# Reshaping a Minibinder for an N-Acyltransferase, One Mutant at a Time

The target is an N-acyltransferase from the TACK group of archaea.

Target sequence: MYPNIVIRLALESDVDAVADLVARLKRLNGEFDPLLKPVDNILSVSKEYVKSKIASSTSVVLVAEVDGKIIGVVIGDIEDRVFYEPRMAGVIREFYILPEYRRKGLGKRMLSEISDSLKRKGAQVIMADFPALNEIAIEFYKRMNFRPVDSVYAKEA

Starting binder sequence: DVRRAIYRFYDNLWPFDEDFVEFFKRYFIRLLKYLAKHYKDNPDIRNFLIRSIKFLRKSKNDPDKIDKGEVSFFKFLREHLGFDDLPVFPED

A model of the two together, with the target as the first chain:
Amino acid sequence: MYPNIVIRLALESDVDAVADLVARLKRLNGEFDPLLKPVDNILSVSKEYVKSKIASSTSVVLVAEVDGKIIGVVIGDIEDRVFYEPRMAGVIREFYILPEYRRKGLGKRMLSEISDSLKRKGAQVIMADFPALNEIAIEFYKRMNFRPVDSVYAKEA
Amino acid sequence: DVRRAIYRFYDNLWPFDEDFVEFFKRYFIRLLKYLAKHYKDNPDIRNFLIRSIKFLRKSKNDPDKIDKGEVSFFKFLREHLGFDDLPVFPED
Repeated sequence: MYPNIVIRLALESDVDAVADLVARLKRLNGEFDPLLKPVDNILSVSKEYVKSKIASSTSVVLVAEVDGKIIGVVIGDIEDRVFYEPRMAGVIREFYILPEYRRKGLGKRMLSEISDSLKRKGAQVIMADFPALNEIAIEFYKRMNFRPVDSVYAKEA
Repeated sequence: DVRRAIYRFYDNLWPFDEDFVEFFKRYFIRLLKYLAKHYKDNPDIRNFLIRSIKFLRKSKNDPDKIDKGEVSFFKFLREHLGFDDLPVFPED
């Protein structure tokens, strides 16, 4: 049985719980390529990152909450794409839900909520970045009508 | 590394929903095949994994059957392979 899940803006009191989820996401990302291996102090870095995003007027931090427990997060930024039309993008940077709370459309709900919030902040296009080899994220965003528009390739220096 | 493969699989499950059933089934069977190859010399473990693959193939993409297969697999991991730190999925 799935309890009532609330999606709301993150508060400063949520920083530690949200940072745990962000750190977990970054550890997962590290499984896709050695260049995504998280730093040793990833939890400390994640806490400062989350504090910064909660305080930023050009960022949105949404959490999913069940009975006082933070079980999911999505973080997006407003970005001025100075070279392209449309100029204003909302970019989803972090998106993670504890796997035991998957199903019942929570991922779709959180995507819809962050998209609406970014649109209210002026986004004309919604974008997402994620590890290139994460085939599950590719399938999720494809089903949500995203398509690839840009790529970053790397080689050893 | 089997342990890393299982935790990666678990942590990457969050996007899956009823719409993803066929894709999830293929993704899940791929992991089960990898594990069955790894445990080829342990009949009890290998036979469980083969039974799980057969169950999923016969599921005809029924989300409830696939969910039961997933629940059974994570229970097996906790009880027989030492993954005590994996959360129990909520029951209906």

Every structure here is a computer model, and every change in binding is that model's own judgement of the interface, not a laboratory measurement.

## Mutant 1: Asn12→Ser, Pro15→Leu, Phe20→Met

Asn12 and Pro15 sat on the binder's first helix, and Phe20 in the loop after it. Asn12 touched the target's Leu28 and Ile136 and hydrogen-bonded to its Asn134. Pro15 lay against target Ile136 and Phe140, and Phe20 against target Glu139, Phe140 and Arg143.

This mutant was predicted to bind better than the start, and it became the working design. Ser12 made only light contact with Leu28 and Ile136. Leu15 added Ala137 to its neighbours, while Met20 kept all of Phe20's. The extra nonpolar contact from Leu15 may have helped, but the three mutations came together.

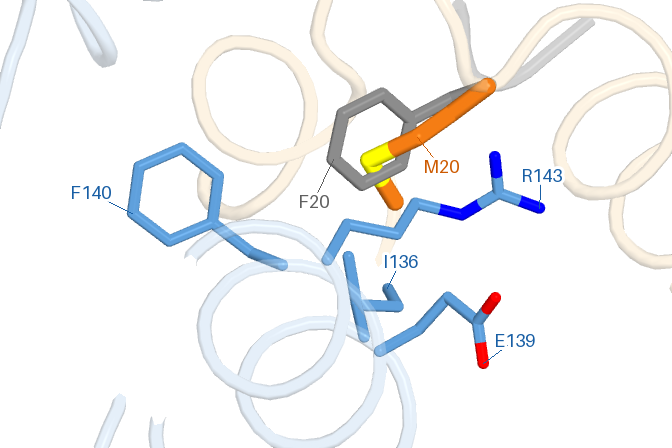
The Phe20→Met mutation, with the old side chain in gray, the new one in orange, and target residues Ile136, Glu139, Phe140 and Arg143 in blue. Only one of the repeated predictions is pictured each time, with dashes for its possible hydrogen bonds; the text follows the consensus of the predictions, so the two can differ.

## Mutant 2: Ser12→Arg, Trp14→Tyr

Both positions were on the first helix. Ser12 lightly touched target Leu28 and Ile136, whereas Trp14 lay broadly against target Phe95, Tyr96 and Ile97.

The mutant ranked far lower, so the working design stood. The model could not settle on a reliable placement for the binder, which leaves no new contacts to read. One likely problem was the large, charged Arg12 taking the place of a small serine; the smaller ring at 14 may also have cost something.

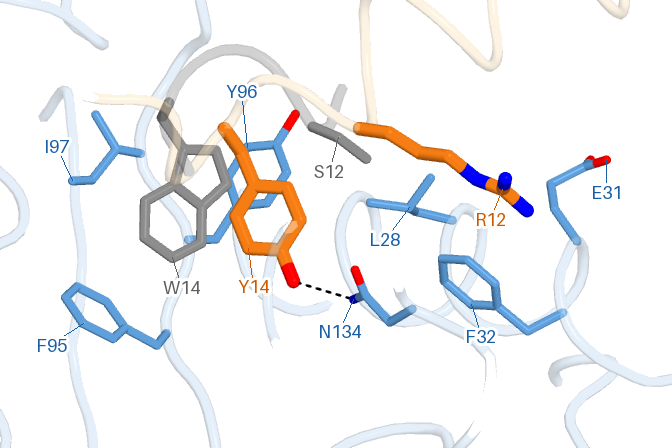
The Trp14→Tyr and Ser12→Arg mutations, near target residues Leu28, Phe95, Tyr96, Ile97 and Asn134.

## Mutant 3: Tyr10→Thr, Trp14→Ser, Asp17→Glu

Tyr10, on the first helix, rested on target Pro99, and Trp14 covered the same strand residues as before. Asp17, in the loop after that helix, formed a salt bridge with target Lys108 and touched Phe140.

Predicted binding was diminished, and the mutant was dropped. Thr10 only grazed Pro99. Ser14 kept Tyr96 and hydrogen-bonded to the backbone of Ile97, but lost the rest. Glu17 hydrogen-bonded to the backbone of Gly105 and Gly107. The likeliest cost was the loss of two aromatic side chains from a largely nonpolar patch.

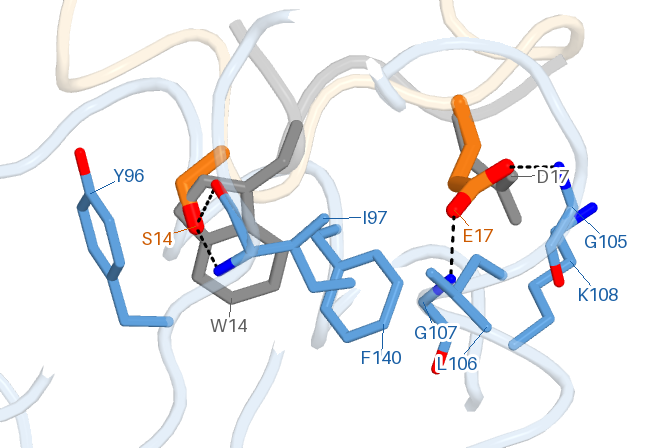
The Asp17→Glu and Trp14→Ser mutations, near target residues Tyr96, Ile97, Gly105, Gly107, Lys108 and Phe140.

## Mutant 4: Leu15→Val, Val88→His

Leu15, on the first helix, touched target Ile136, Ala137 and Phe140. Val88, in the loop near the binder's end, had no steady contact with the target.

The model ranked this mutant far lower, and the working design did not change. Val15 kept Ile136 and Phe140 but lost Ala137; His88 still touched nothing steadily. Valine is shorter than leucine, so it probably filled this nonpolar site less well, though histidine's share is unknown.

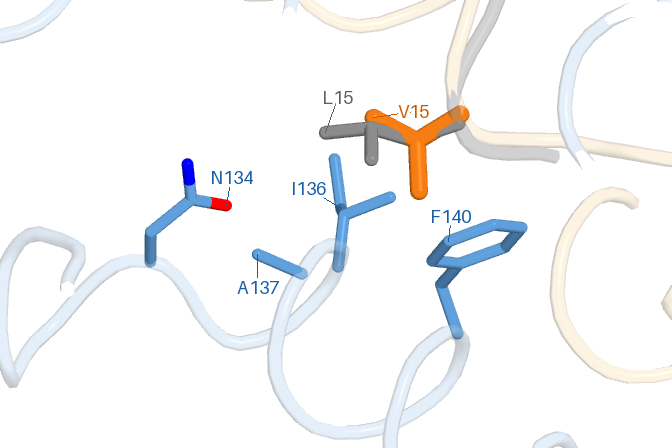
The Leu15→Val mutation, near target residues Asn134, Ile136, Ala137 and Phe140.

## Mutant 5: Asp17→Glu, Glu70→Leu

Asp17→Glu came back, this time without changes at 10 and 14. Asp17 still bridged to target Lys108. Glu70, on the fourth helix, formed salt bridges with target Arg102 and Arg103.

This pair was predicted to boost binding by a large margin and became the working design. The side chain of Glu17 hydrogen-bonded to the backbone of Gly105 and touched Gly105, Lys108 and Phe140. Leu70 merely brushed Arg102, and its salt bridges were gone. Glutamate's longer acidic side chain may explain the gain, but nothing here separates it from Leu70.

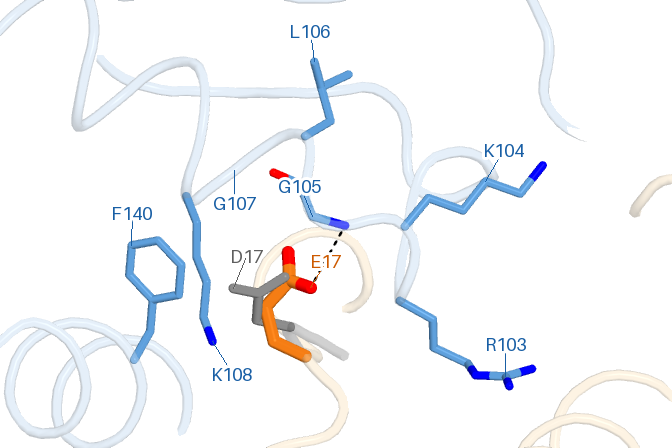
The Asp17→Glu mutation, near target residues Gly105, Gly107, Lys108 and Phe140.

## Mutant 6: Arg8→Gln, Phe24→Tyr, Phe89→Met

Arg8, on the first helix, hydrogen-bonded to the backbone of target Glu31 and touched Glu31 and Phe32. Phe24, on the second helix, lightly met target Ile136, and Phe89, in the final loop, lay on target Arg102.

The mutant was predicted to bind worse and was set aside. Gln8 kept all of Arg8's listed contacts, Tyr24 met Ile136 more fully, and Met89 loosened from Arg102. Gln8 did lack arginine's positive charge beside acidic Glu31, a plausible cost.

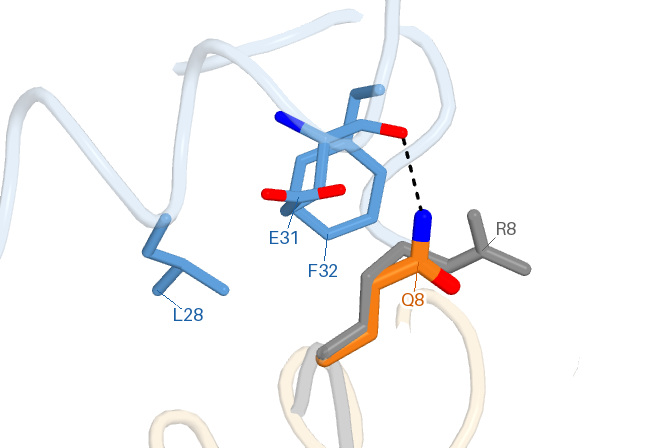
The Arg8→Gln mutation, near target residues Leu28, Glu31 and Phe32.

## Mutant 7: Asp11→Gly, Val88→Ala

Asp11, on the first helix, formed a salt bridge with target Arg24, hydrogen-bonded to Tyr96 and touched Leu28. Val88 still had no steady partner.

This mutant ranked higher and became the working design. Gly11 barely met Leu28 and Tyr96, and Ala88 met nothing steadily. Elsewhere, Ser12 now hydrogen-bonded to target Asn134, and Tyr7 touched Glu31. The contacts lost at position 11 do not explain the improvement.

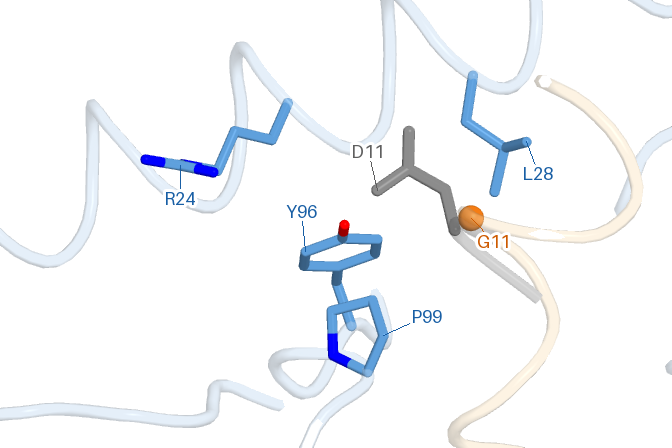
The Asp11→Gly mutation, near target residues Arg24, Leu28, Tyr96 and Pro99.

## Mutant 8: Tyr10→Phe, Pro63→Ala

Tyr10 lay against target Pro99 from the first helix. Pro63, on the fourth, made faint contact with target Arg103.

Binding was predicted to diminish, so neither mutation was kept. Phe10 held Pro99 more loosely, and Ala63 was as faint a contact as the proline. Phenylalanine is tyrosine without the hydroxyl, so that polar group may matter here, though Pro63→Ala could have contributed.

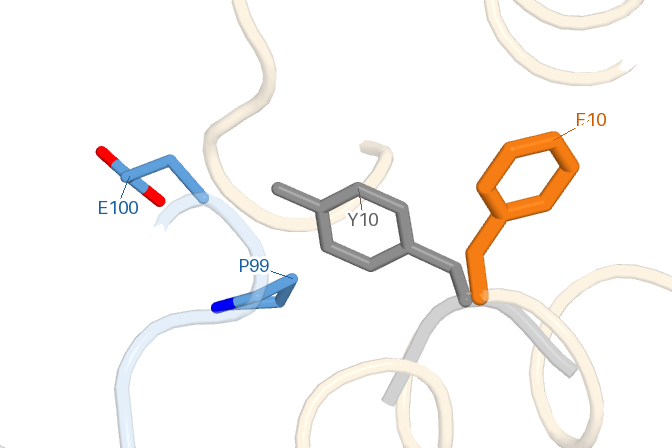
The Tyr10→Phe mutation, near target residues Pro99 and Glu100.

## Mutant 9: Leu13→Tyr, Pro63→Glu

Leu13, on the first helix, touched target Pro99, and Pro63 again lay close to target Arg103.

The mutant ranked far lower, and the working design remained. Tyr13 actually gained contacts, hydrogen-bonding to the backbone of Pro99 and touching Arg102. Glu63 had no steady contact, and salt bridges from the binder's Glu18 and Asp64 to Arg103 disappeared. A bulky ring at 13 may have disturbed its surroundings.

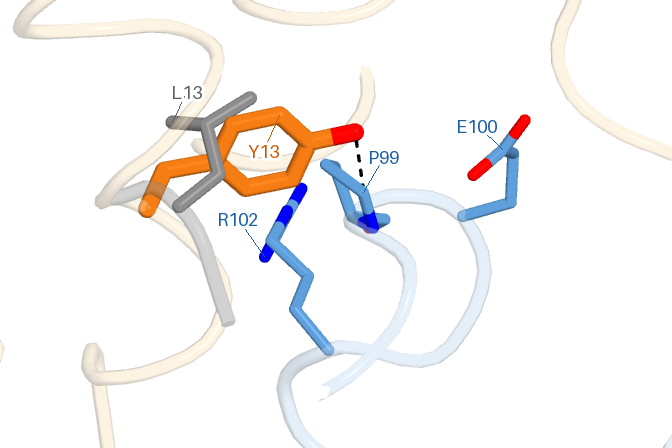
The Leu13→Tyr mutation, near target residues Pro99, Glu100 and Arg102.

## Mutant 10: Tyr7→Arg, Phe16→Tyr

Tyr7, on the first helix, touched target Glu31. Phe16, at the start of the following loop, touched target Arg103 and paired with it backbone to backbone.

The model saw essentially no change in binding, and the working design was retained. Arg7 still touched Glu31, and Tyr16 kept both of Phe16's interactions. That preserved set of contacts fits the level result.

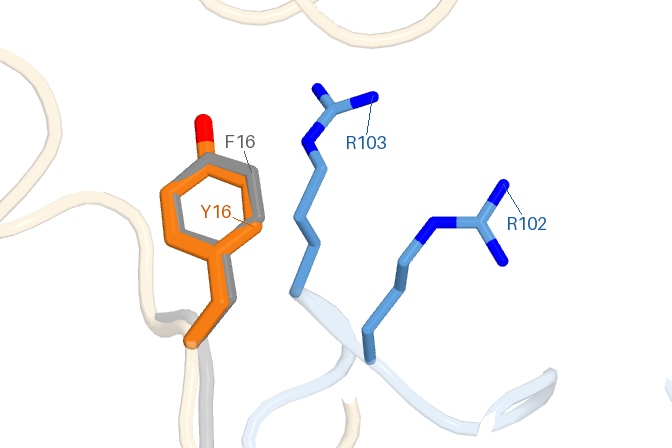
The Phe16→Tyr mutation, near target residues Arg102 and Arg103.

## Mutant 11: Phe16→Tyr, Phe73→Leu

Phe16→Tyr returned with a different partner. Phe16 had the same Arg103 interactions, while Phe73, on the fourth helix, did not steadily touch the target.

Predicted binding again came out about even, and nothing was carried forward. Tyr16 repeated its earlier contacts, and Leu73 made none. Both Phe and Tyr offer an aromatic ring, which probably is enough here.

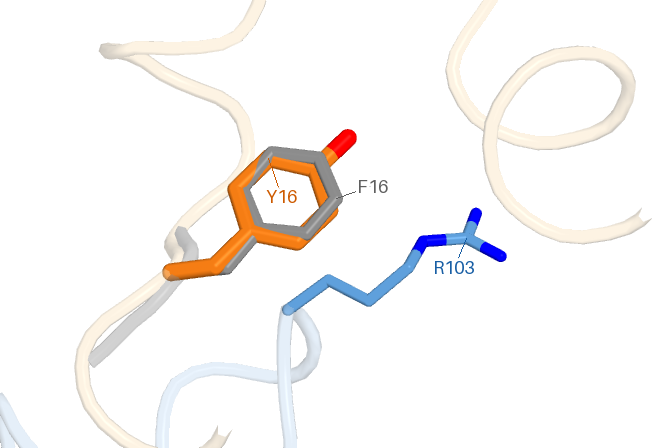
The Phe16→Tyr mutation, near target residue Arg103.

## Mutant 12: Gly11→Leu, Asp19→Glu, Phe23→Arg

Gly11 skimmed target Leu28 and Tyr96. Asp19, in the loop, bridged to target Lys108, while its backbone hydrogen-bonded to Arg143. Phe23, on the second helix, touched target Glu135, Ile136 and Glu139.

This mutant was predicted to bind far worse, and it was dropped. Leu11 gained fuller contact with Leu28, Asn29, Phe32 and Tyr96. Glu19 kept the salt bridge but lost the backbone bond, and Arg23 kept only Glu139. Replacing a nonpolar ring beside Ile136 with a charge was a likely cost.

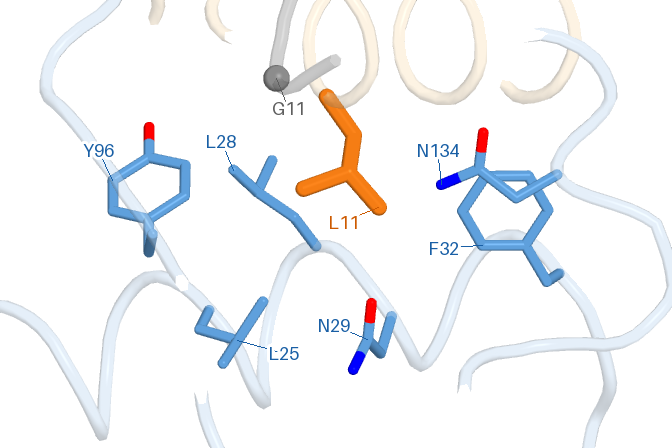
The Gly11→Leu mutation, near target residues Leu28, Asn29, Phe32 and Tyr96.

## Mutant 13: Glu17→Ser, Phe24→Ile, Asp67→Pro

Glu17 held the backbone of target Gly105 and touched Lys108 and Phe140. Phe24 lightly met Ile136, and Asp67, on the fourth helix, bridged to target Arg102 and Arg103.

The result was a far lower rank, with no change to the working design. Ser17 only grazed Met144, Ile24 met Ile136 more fully, and Pro67 touched nothing steadily. Two acidic side chains had vanished from a strongly basic region, which probably hurt.

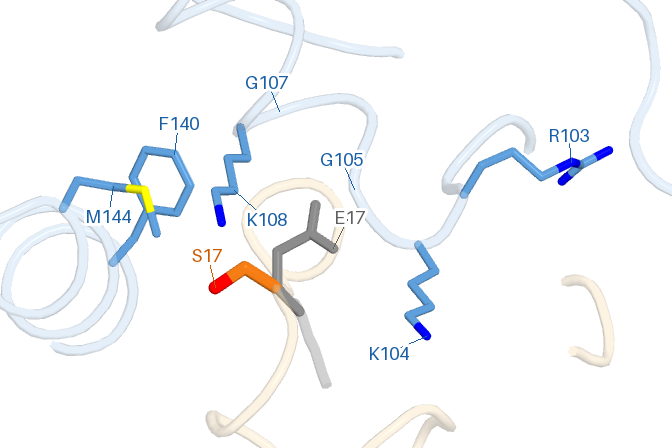
The Glu17→Ser mutation, near target residues Gly105, Lys108, Phe140 and Met144.

## Mutant 14: Arg8→Tyr, Glu17→Gln

Arg8 still held the backbone of target Glu31, and Glu17 that of Gly105.

The mutant was predicted to bind worse and went no further. Tyr8 left Glu31 for Phe32 and Asn134, hydrogen-bonding to the latter. Gln17 kept Lys108 and Phe140 but lost Gly105. Each mutation removed a charge that sat near an opposite one on the target, a reasonable explanation for the drop.

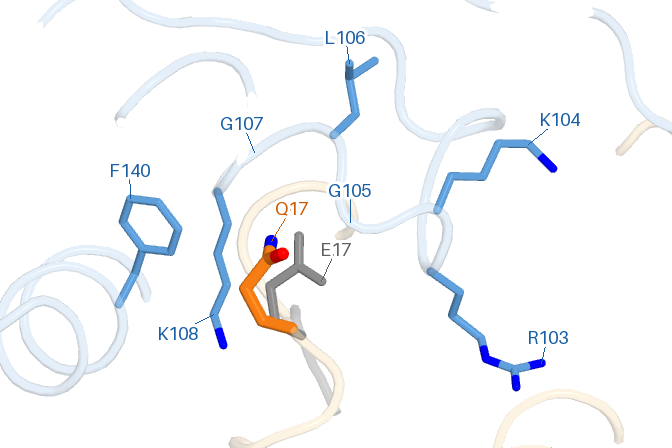
The Glu17→Gln mutation, near target residues Gly105, Lys108 and Phe140.

## Mutant 15: Leu15→Met, Val71→Ala

Leu15 touched target Ile136, Ala137 and Phe140, and Val71, on the fourth helix, grazed target Arg102.

Binding was predicted to be diminished, and the working design stayed. Met15 reached the same three residues, while Ala71 lost its faint contact. Phe16 also gave up its interactions with Arg103, but what triggered that shift is unclear.

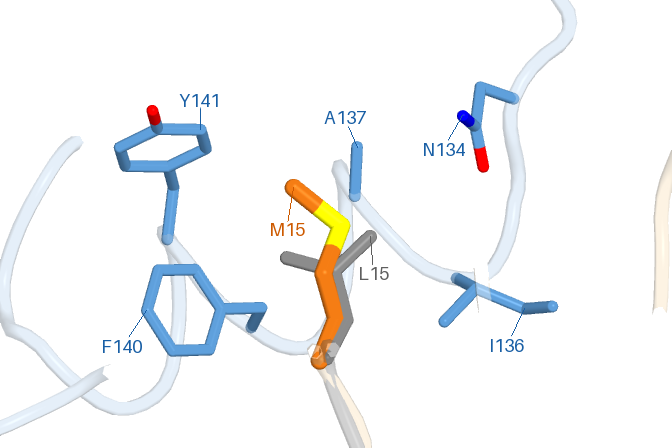
The Leu15→Met mutation, near target residues Asn134, Ile136, Ala137 and Phe140.

## Mutant 16: Leu15→Tyr, Arg30→Lys

Leu15 had the same three neighbours, and Arg30, on the second helix, formed a salt bridge with target Glu135.

Predicted binding was practically unchanged, so the working design was kept. Tyr15 touched Ile136, Ala137 and Phe140, and Lys30 preserved the salt bridge. Lysine carries the same positive charge as arginine, which fits the even result.

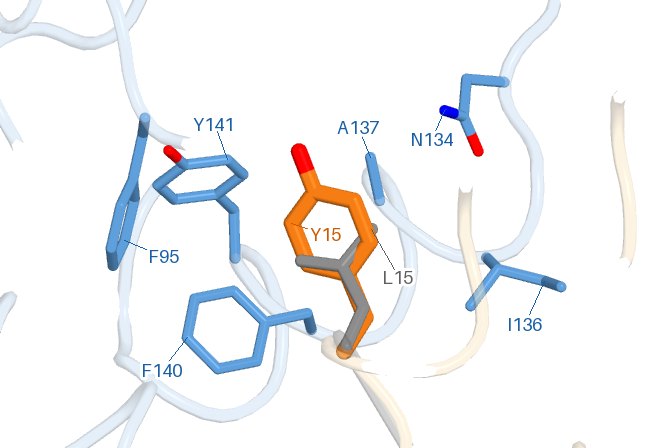
The Leu15→Tyr mutation, near target residues Ile136, Ala137, Phe140 and Tyr141.

## Mutant 17: Ser12→Asp, Leu13→Phe

Ser12 hydrogen-bonded to target Asn134 and touched Ile136. Its neighbour Leu13 lay on Pro99.

This mutant ranked far lower and was not adopted. Asp12 kept both of serine's interactions, but Phe13 traded Pro99 for Arg102. As with Tyr13 earlier, a bulky ring may suit position 13 poorly, though Asp12's new charge could also have counted.

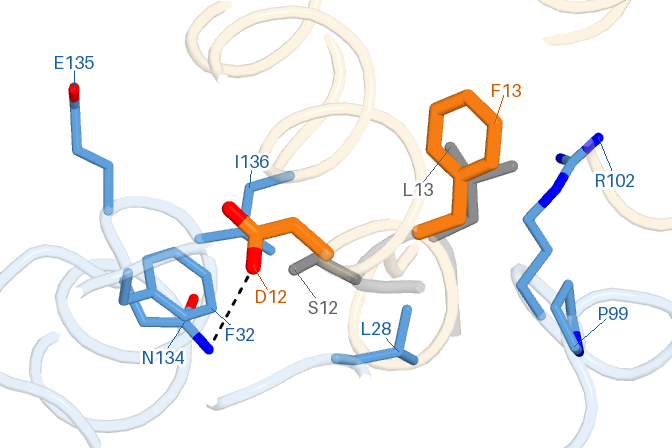
The Ser12→Asp and Leu13→Phe mutations, near target residues Pro99, Arg102, Asn134 and Ile136.

## The design that came out on top

Mutant 7 finished as the overall best, predicted to bind far better than the start. It carried Asp11→Gly, Asn12→Ser, Pro15→Leu, Asp17→Glu, Phe20→Met, Glu70→Leu and Val88→Ala.

Final binder sequence: DVRRAIYRFYGSLWLFEEDMVEFFKRYFIRLLKYLAKHYKDNPDIRNFLIRSIKFLRKSKNDPDKIDKGLVSFFKFLREHLGFDDLPAFPED

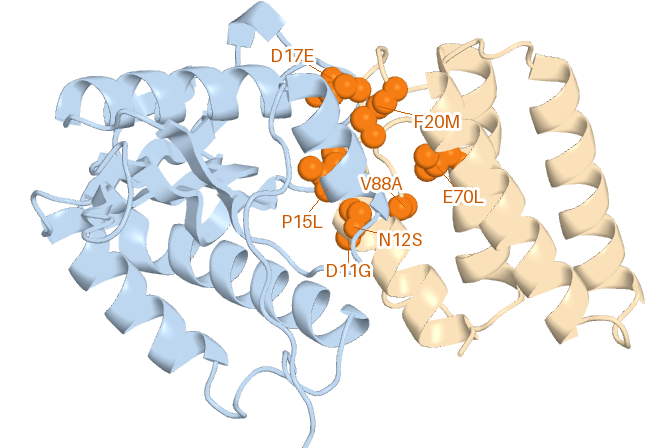
The whole final complex, with the target in pale blue, the binder in pale orange, and the side chains that differ from the start as orange spheres.

## What this target wants from a binder

The predictions favor a first helix that presents a mostly nonpolar face. Trp14 belongs against Phe95, Tyr96 and Ile97, and Tyr10 against Pro99; every replacement tried at either ranked lower, always in company. Position 15 wants a side chain that fills the site by Ile136, Ala137 and Phe140. Leucine and tyrosine did about equally well, while mutants with valine or methionine fell behind. Leucine looks safest at 13, since both aromatic replacements came with large losses. Position 12 appears to prefer something small and uncharged, and glycine served well at 11.

Charge should be matched to the target's. Arg8 suits the ground near Glu31, and a positive side chain at 30 suits Glu135. Facing the basic stretch from Arg102 to Lys108, acidic residues at 17, 19 and 67 look worth keeping, with glutamate favored at 17. Yet more acid is not always better: Glu70→Leu was part of a large predicted gain. On the second helix, Phe23 is best left nonpolar beside Ile136.

What to avoid, then, is charge at 12, shrinkage at 14, and neutral replacements at 17. Because most mutations travelled in groups, these remain leanings, and whether any of these designs truly binds is unknown.